Q: What is the target, and what are we starting from?

A: The target is arginyl-tRNA synthetase from Altibacter, possibly just one domain of this enzyme, which attaches arginine to its tRNA. The binder is a nanobody.

Q: Here is the target sequence: MILNVSYNNKAITKQIDEELGKPFTLKERIKQQGIGSPRLVITDCSLHLHNLLILDSNRNVCNIELRPKGIIVGFRSLLESYALVIPFYKLVLYKGKAEEYSVYRDDYYVKVLARSKDTAIHAFMLKVLNAKAKALPTRLEDP

And here is the starting nanobody: QVQLQESGGGLVQAGGSLRLSCAASGNIFSNDLLGWYRQAPGKEREFVAAIFDEDIKIYADSVKGRFTISRDNAKNTVYLQMNSLKPEDTAVYYCASLSKGYWGQGTQVTVSS

Co-folded model of the target and the binder:
């Protein structure tokens, strides 16, 4: 599910907040040592993203932002901002043998370049996976 | 379905070593993101180590330099070599498939002073 987030639309904001929770507070962001990824180079993506990205032929980058219940994959095309919204219960995040991470929500996906030396990217992806594990208590015993 | 089974826990004196194993069954996911977590009584579960591939291993600061994570893809098994053990390492250690959200039942590690 890809949303145009360029225009501060209250209905879109409400939809994102209902699915992913509200943005982390400043205190929570400091505790996590930030909630956003480095700039990510897109190496492959599903048709939904591809159709937007080809409109701006020099724009094959995204970022990922944490929310309490999921992630936002943010990208731009033709001066507009788009969000691929992924709740943790729908998130599939894995790393194959290629130098990339694959991020899925159903048939929406993005693959991003991640060389072994890209330590900041690996640390962020671990942060996402740890947040997912913490947010899904049905598979974890919580005190 | 991936099922995870930890082994190798036990009682060891401070300064000693243990090697934990995690055998994965079910679907074959040679590229699964695997990790070790631990939980001491009365504390929240904390991250210990993760292996994303042969060249990508991440450790918590508290265990860096003492613990080594490794993977044998032919056996679908992840290992945690724990050296220079301290009493504060005492916990139940859990293996996890981070990509699939599956957890093992845990293995107790007790480090006596």
């Amino acid at each position: 599910m890809i949303l145009n987030v360029s225009y501060n639309n209250k209905a879109i904001t409400k939809q994102i907040d209902e699915e992913l929770g509200k943005p982390f507070t400043l205190k929570e962001r400091i505790k996590q040592q930030g909630i956003g990824s480095p700039r990510l180079v897109i190496t492959d993506c599903s048709l939904h993203l591809h159709n937007l990205l080809i409109l701006d032929s020099n724009r094959n980058v995204c970022n990922i932002e944490l929310r309490p219940k999921g992630i936002i994959v943010g990208f731009r095309s033709l001066l507009e901002s788009y969000a691929l919204v992924i709740p943790f219960y729908k998130l599939v995040l894995y790393k194959g043998k290629a130098e990339e991470y694959s991020v899925y929500r159903d048939d929406y996906y993005v693959k991003v370049l991640a060389r072994s030396k890209d330590t900041a990217i690996h640390a962020f992806m671990l942060k996402v996976l740890n947040a997912k594990a913490k947010a899904l208590p049905t598979r974890l015993e919580d005190p | 379905q991936v099922q995870l089974q930890e082994s190798g826990g036990g009682l060891v004196q401070a300064g000693g070593s243990l090697r934990l194993s995690c055998a994965a069954s079910g679907n074959i996911f040679s590229n699964d993101l695997l990790g070790w977590y631990r939980q001491a009584p009365g504390k929240e579960r904390e991250f210990v180590a993760a292996i994303f591939d042969e060249d990508i291993k991440i450790y918590a600061d508290s265990v860096k330099g003492r613990f080594t994570i490794s993977r044998d893809n032919a056996k679908n098994t992840v290992y945690l070599q724990m050296n220079s053990l301290k009493p504060e390492d005492t916990a139940v250690y859990y293996c996890a498939s981070l990509s699939k959200g599956y957890w093992g039942q845990g293995t107790q590690v007790t480090v006596s002073s």

Where is the site?

A: It spans a target helix carrying H122, L126 and L129, and neighboring strands carrying L93, Y94, K95 and Y101. Numbering runs sequentially along each chain, without an antibody scheme. All structures and binding changes here are computational predictions, not measurements.

Q: The first trial is N31I/L33K/D53T/I56M, across CDR1 and CDR2. What happens?

A: Predicted affinity decreases sharply, and the variant cannot be placed reliably. Originally, binder N31 grazes target K95 and G96, L33 rests against target Y94 and L129, D53 forms a salt bridge with target K95, and I56 meets target K95, S116 and H122. Putting charged lysine in a hydrophobic spot may be costly, but the swaps cannot be judged separately.

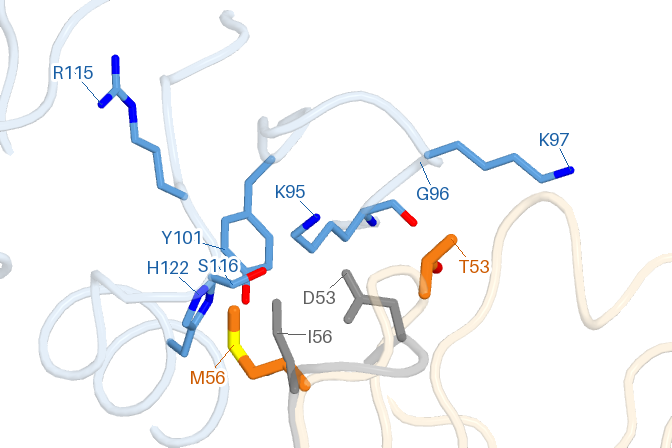
I56M and D53T, overlaid on the earlier pose near target K95, S116 and H122, with old side chains gray, new ones orange and target residues blue. Only one of the repeated predictions is pictured each time, with dashes for its possible hydrogen bonds; the text counts only contacts that most of the models share.

Q: What about N31L/I56T on the starting design?

A: This is a much poorer predicted binder, with no dependable pose. Threonine offers less hydrophobic surface than isoleucine toward target H122, while leucine replaces a polar side chain at the interface's edge. Either could be responsible.

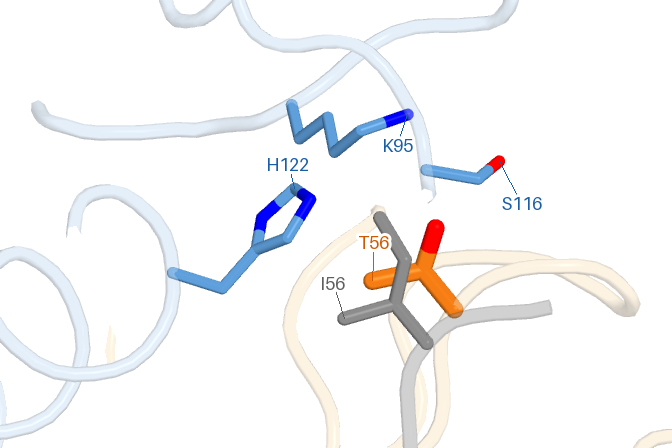
I56T beside target K95, S116 and H122.

Q: And F52V, in CDR2?

A: The predicted effect is strongly negative, leaving the binding geometry uncertain. Binder F52 lies against target Y101 and L126, and valine is probably too short to span them.

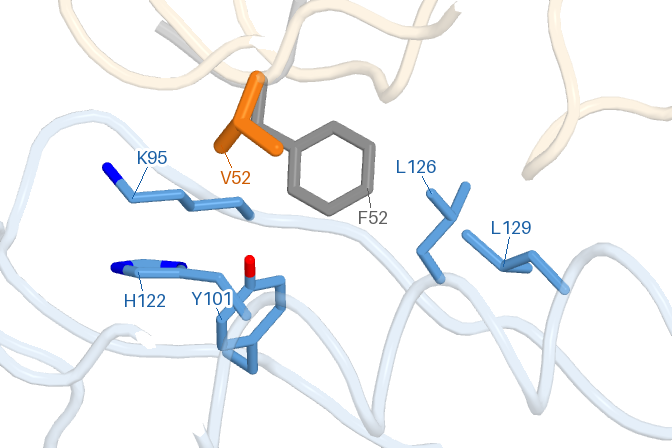
F52V among target Y101, L126 and L129.

Q: How does D53N/D55Y/L98Y/S99L fare, across CDR2 and CDR3?

A: Predicted affinity decreases greatly, and no trustworthy pose emerges. Binder D53 loses the charge that pairs with target K95. Larger side chains replace L98, against target L129, and D55 and S99, which only brush the target. Crowding is possible but unproven. The starting design remains the current lead.

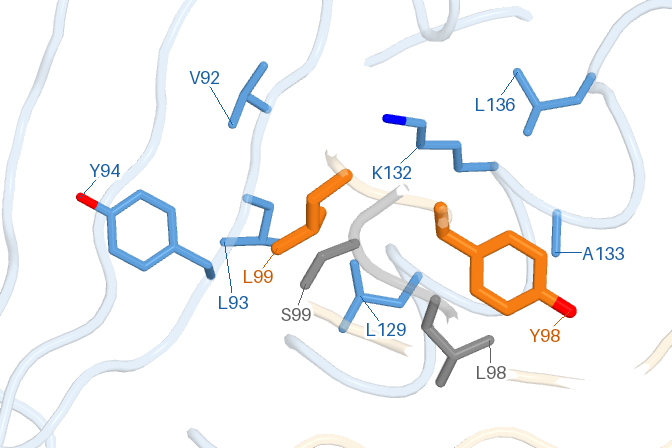
S99L and L98Y near target L93, Y94, L129 and K132.

Q: What does I58F do in CDR2?

A: It makes a far better predicted binder. Isoleucine touches target H122 and L126; phenylalanine keeps both and reaches A123. Binder F52 also gains target M125, and framework W103 gains target T138. The broad ring plausibly covers this helix face more fully. This becomes the current lead.

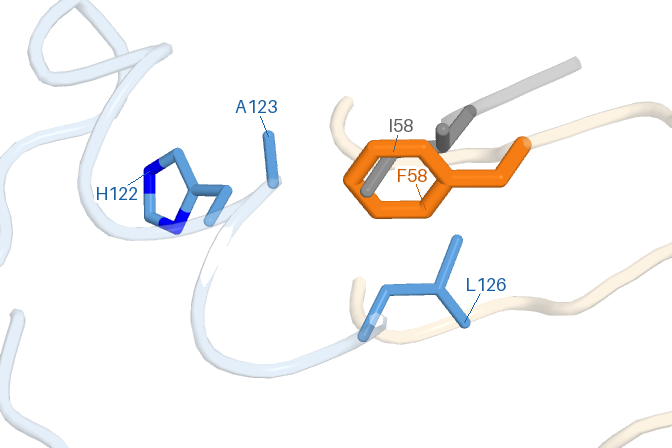
I58F beside target H122, A123 and L126.

Q: What about L98I, in CDR3?

A: The predicted effect is strongly negative. Both side chains touch target L129, but binder L33 and F52 lose that residue, and F52 also loses target M125. New contacts, including a salt bridge from binder E44 to target K134, do not compensate. Isoleucine branches closer to the backbone, which may unsettle this hydrophobic cluster.

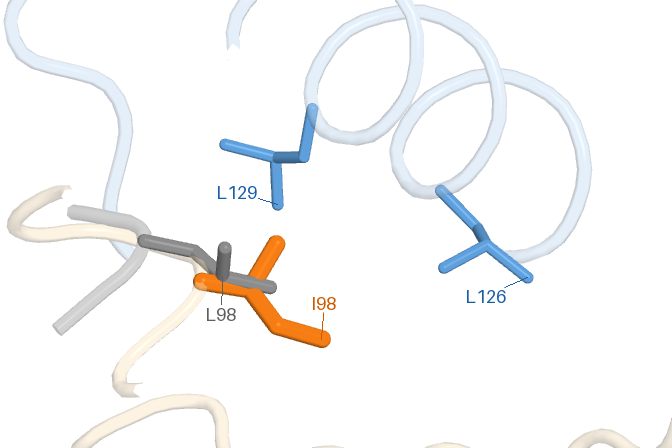
L98I near target L126 and L129.

Q: How about L33I/L34M, in CDR1?

A: Predicted affinity increases. Binder position 33 keeps target L129 and trades L93 for K95, while position 34 has no lasting target contact either way. Binder N31 gains a backbone-to-backbone hydrogen bond with target K95, D32 meets target Y94, and F52 reaches target K95. The loop may sit better along the strand, though neither swap alone can be credited. Both join the current lead.

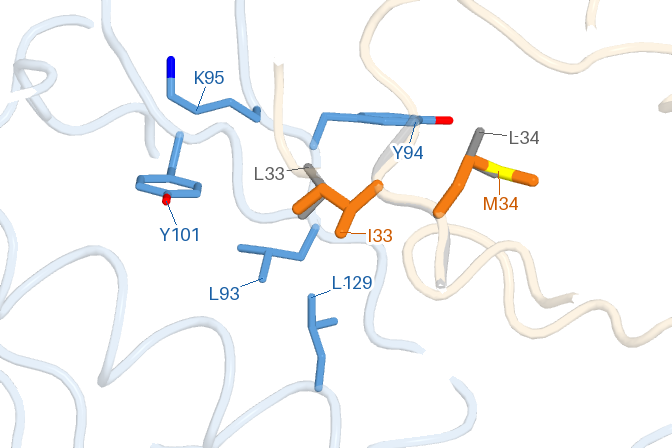
L33I and L34M, with target L93, Y94, K95 and L129.

Q: What comes of F29Y/N31F/F52M/S99K, spanning all three CDRs?

A: It is a far poorer predicted binder, and its placement is unresolved. In the current lead, binder F29 skims target Y94, N31 lies against it, and F52 touches target K95, Y101, M125, L126 and L129. Binder S99 hydrogen-bonds with target L93 and K132. Losing the ring at 52 or the small serine at 99 could each matter.

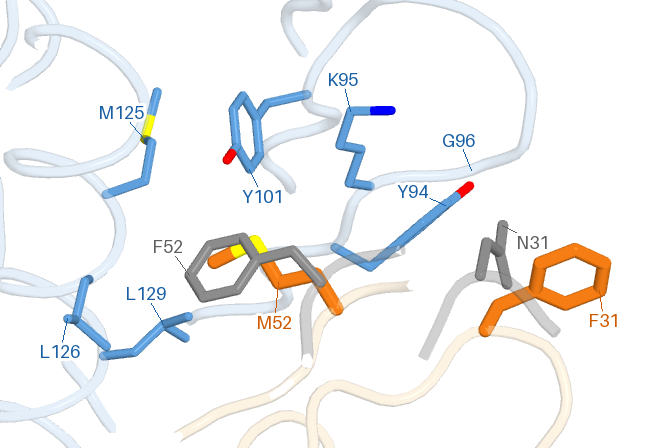
F52M and N31F near target Y94, K95, Y101 and L126.

Q: And N31Y alone, in CDR1?

A: Predicted affinity is essentially unchanged. Like asparagine, tyrosine touches target Y94 and keeps the backbone bond to K95, which needs no particular side chain. Elsewhere, binder R45 gains target T138 while F47 loses target N130. The swap is not kept.

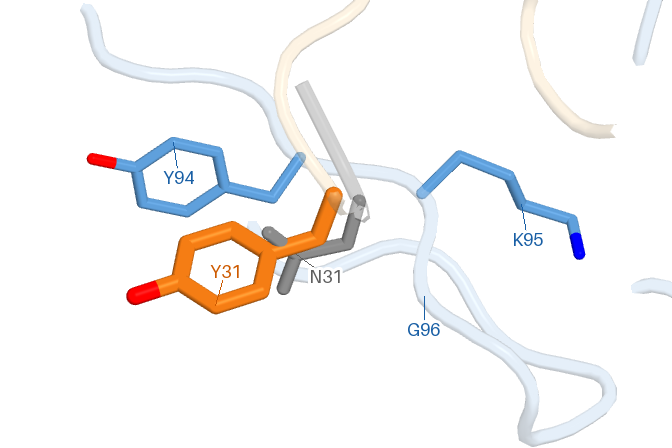
N31Y beside target Y94, K95 and G96.

Q: What does K100E do in CDR3?

A: The predicted effect is neutral. Lysine lies against target Y94, and glutamate keeps that contact while adding a hydrogen bond. An exposed bond may gain little over bonding to water. The current lead stands.

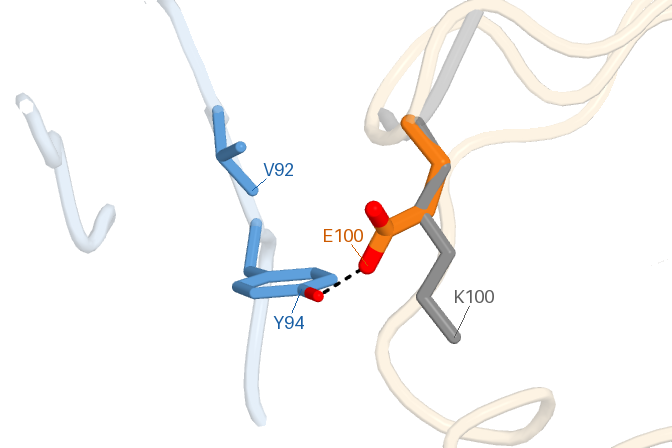
K100E near target V92 and Y94.

Q: What about D32N/D53S/D55E/K100E, across all three CDRs?

A: Together they give a better predicted binder. Binder E100 again hydrogen-bonds to target Y94, but position 32 loosens its contact there, and 55 still only grazes target S116. Binder S53 gives up the salt bridge to target K95, and F52 loses K95 too. These contacts do not explain the gain, and K100E alone is neutral. All four enter the current lead.

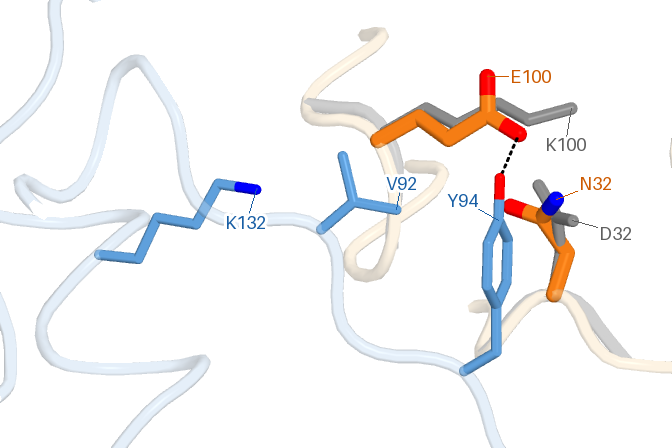
K100E and D32N near target V92, Y94 and K132.

Q: How does I56Y fare, in CDR2?

A: Predicted affinity decreases. Isoleucine here touches target H122; tyrosine adds target K95 and S116, including a hydrogen bond to the S116 backbone. The contacts leave the decline unexplained, though accommodating a bulky ring may carry a cost.

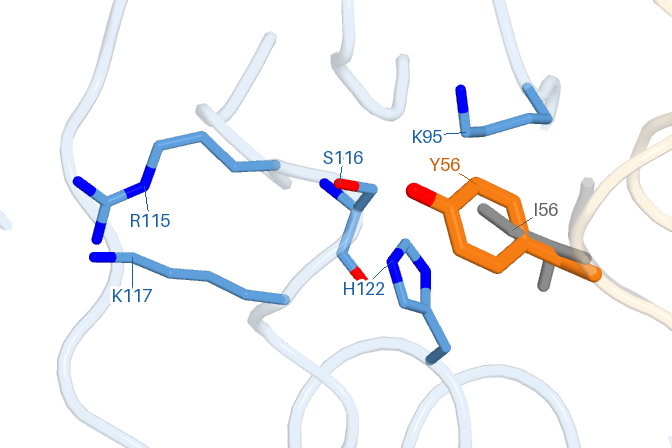
I56Y beside target K95, S116 and H122.

Q: And S99D, in CDR3?

A: The predicted effect is heavily negative. Serine bonds to the target L93 backbone through both its backbone and side chain, lies against target Y94, and bonds through its backbone to target K132. Aspartate merely skirts target L93, L129 and K132. Binder N31 and I33 also lose target K95. A larger, charged group probably cannot nestle against the strand as serine does.

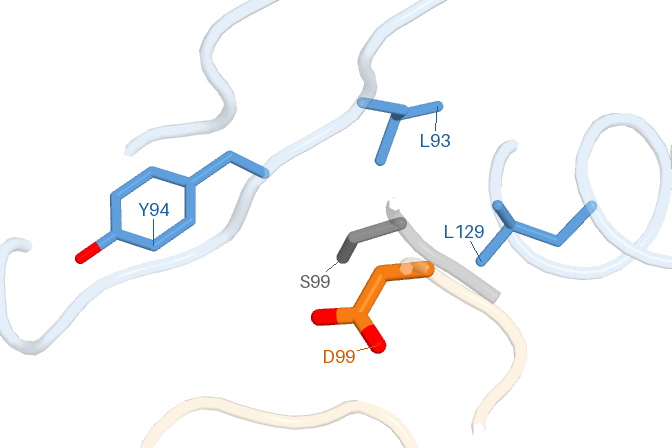
S99D near target L93, Y94 and L129.

Q: What happens with F52W, in CDR2?

A: The result is a much poorer predicted binder. Tryptophan keeps target Y101, M125 and L129, adds K95 and hydrogen-bonds to Y101, but loses L126. The pose shifts, and binder N31 and I33 lose their contacts with the target strand. With valine also unfavorable, this space seems sized for phenylalanine.

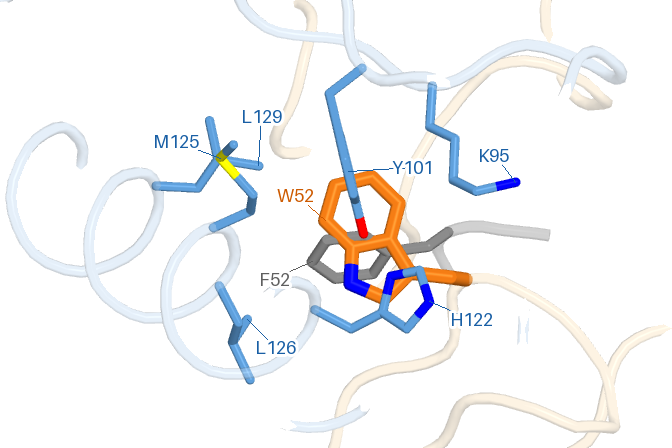
F52W among target Y101, M125, L126 and L129.

Q: What about E55Y/L98H, in CDR2 and CDR3?

A: Predicted affinity decreases steeply. Binder position 55 loses its faint contact with target S116, and E100 no longer lies against target Y94. Histidine at 98 still touches target L129, but its polar ring may suit that hydrophobic neighbor less than leucine does. The pair prevents assigning blame.

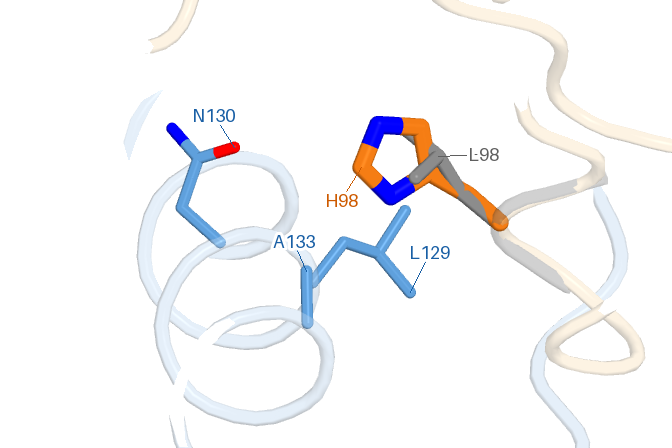
L98H near target L129, N130 and A133.

Q: Which design is best overall?

A: The one carrying D32N/L33I/L34M/D53S/D55E/I58F/K100E. It is a far better predicted binder than the start, with a confidently modelled interface.

Its sequence is: QVQLQESGGGLVQAGGSLRLSCAASGNIFSNNIMGWYRQAPGKEREFVAAIFSEEIKFYADSVKGRFTISRDNAKNTVYLQMNSLKPEDTAVYYCASLSEGYWGQGTQVTVSS

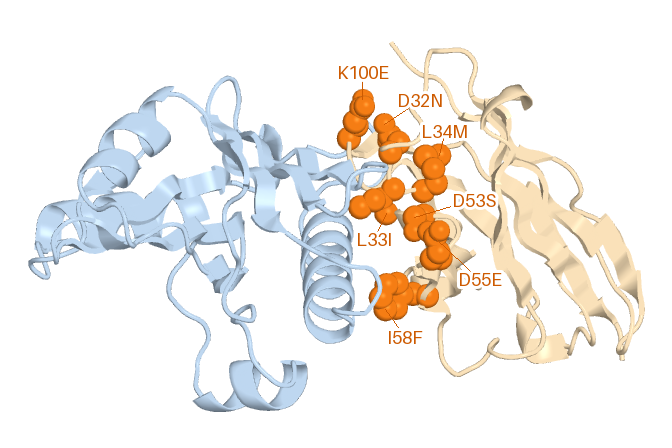
The final complex, with the target pale blue, the binder pale orange and side chains differing from the start as orange spheres.

Q: So what does this target want from a binder?

A: The predictions favor well-fitted hydrophobic side chains along the target helix: binder F58 over H122, A123 and L126, F52 between the helix and Y101, I56 at H122, and I33 and L98 against L129. Framework Y37, F47 and W103 extend that coverage, with Y37 hydrogen-bonding to target N130.

Along the target strand, they favor a small serine at binder position 99, bonded to L93, and a backbone bond from position 31 to K95. Position 31 accepts asparagine or tyrosine, position 100 accepts lysine or glutamate, and the salt bridge from position 53 appears dispensable.

They disfavor valine or tryptophan at 52, tyrosine at 56, isoleucine at 98 and aspartate at 99. Extra contacts alone do not ensure higher predicted affinity, especially when they come at the expense of the hydrophobic cluster or the strand's hydrogen bonds.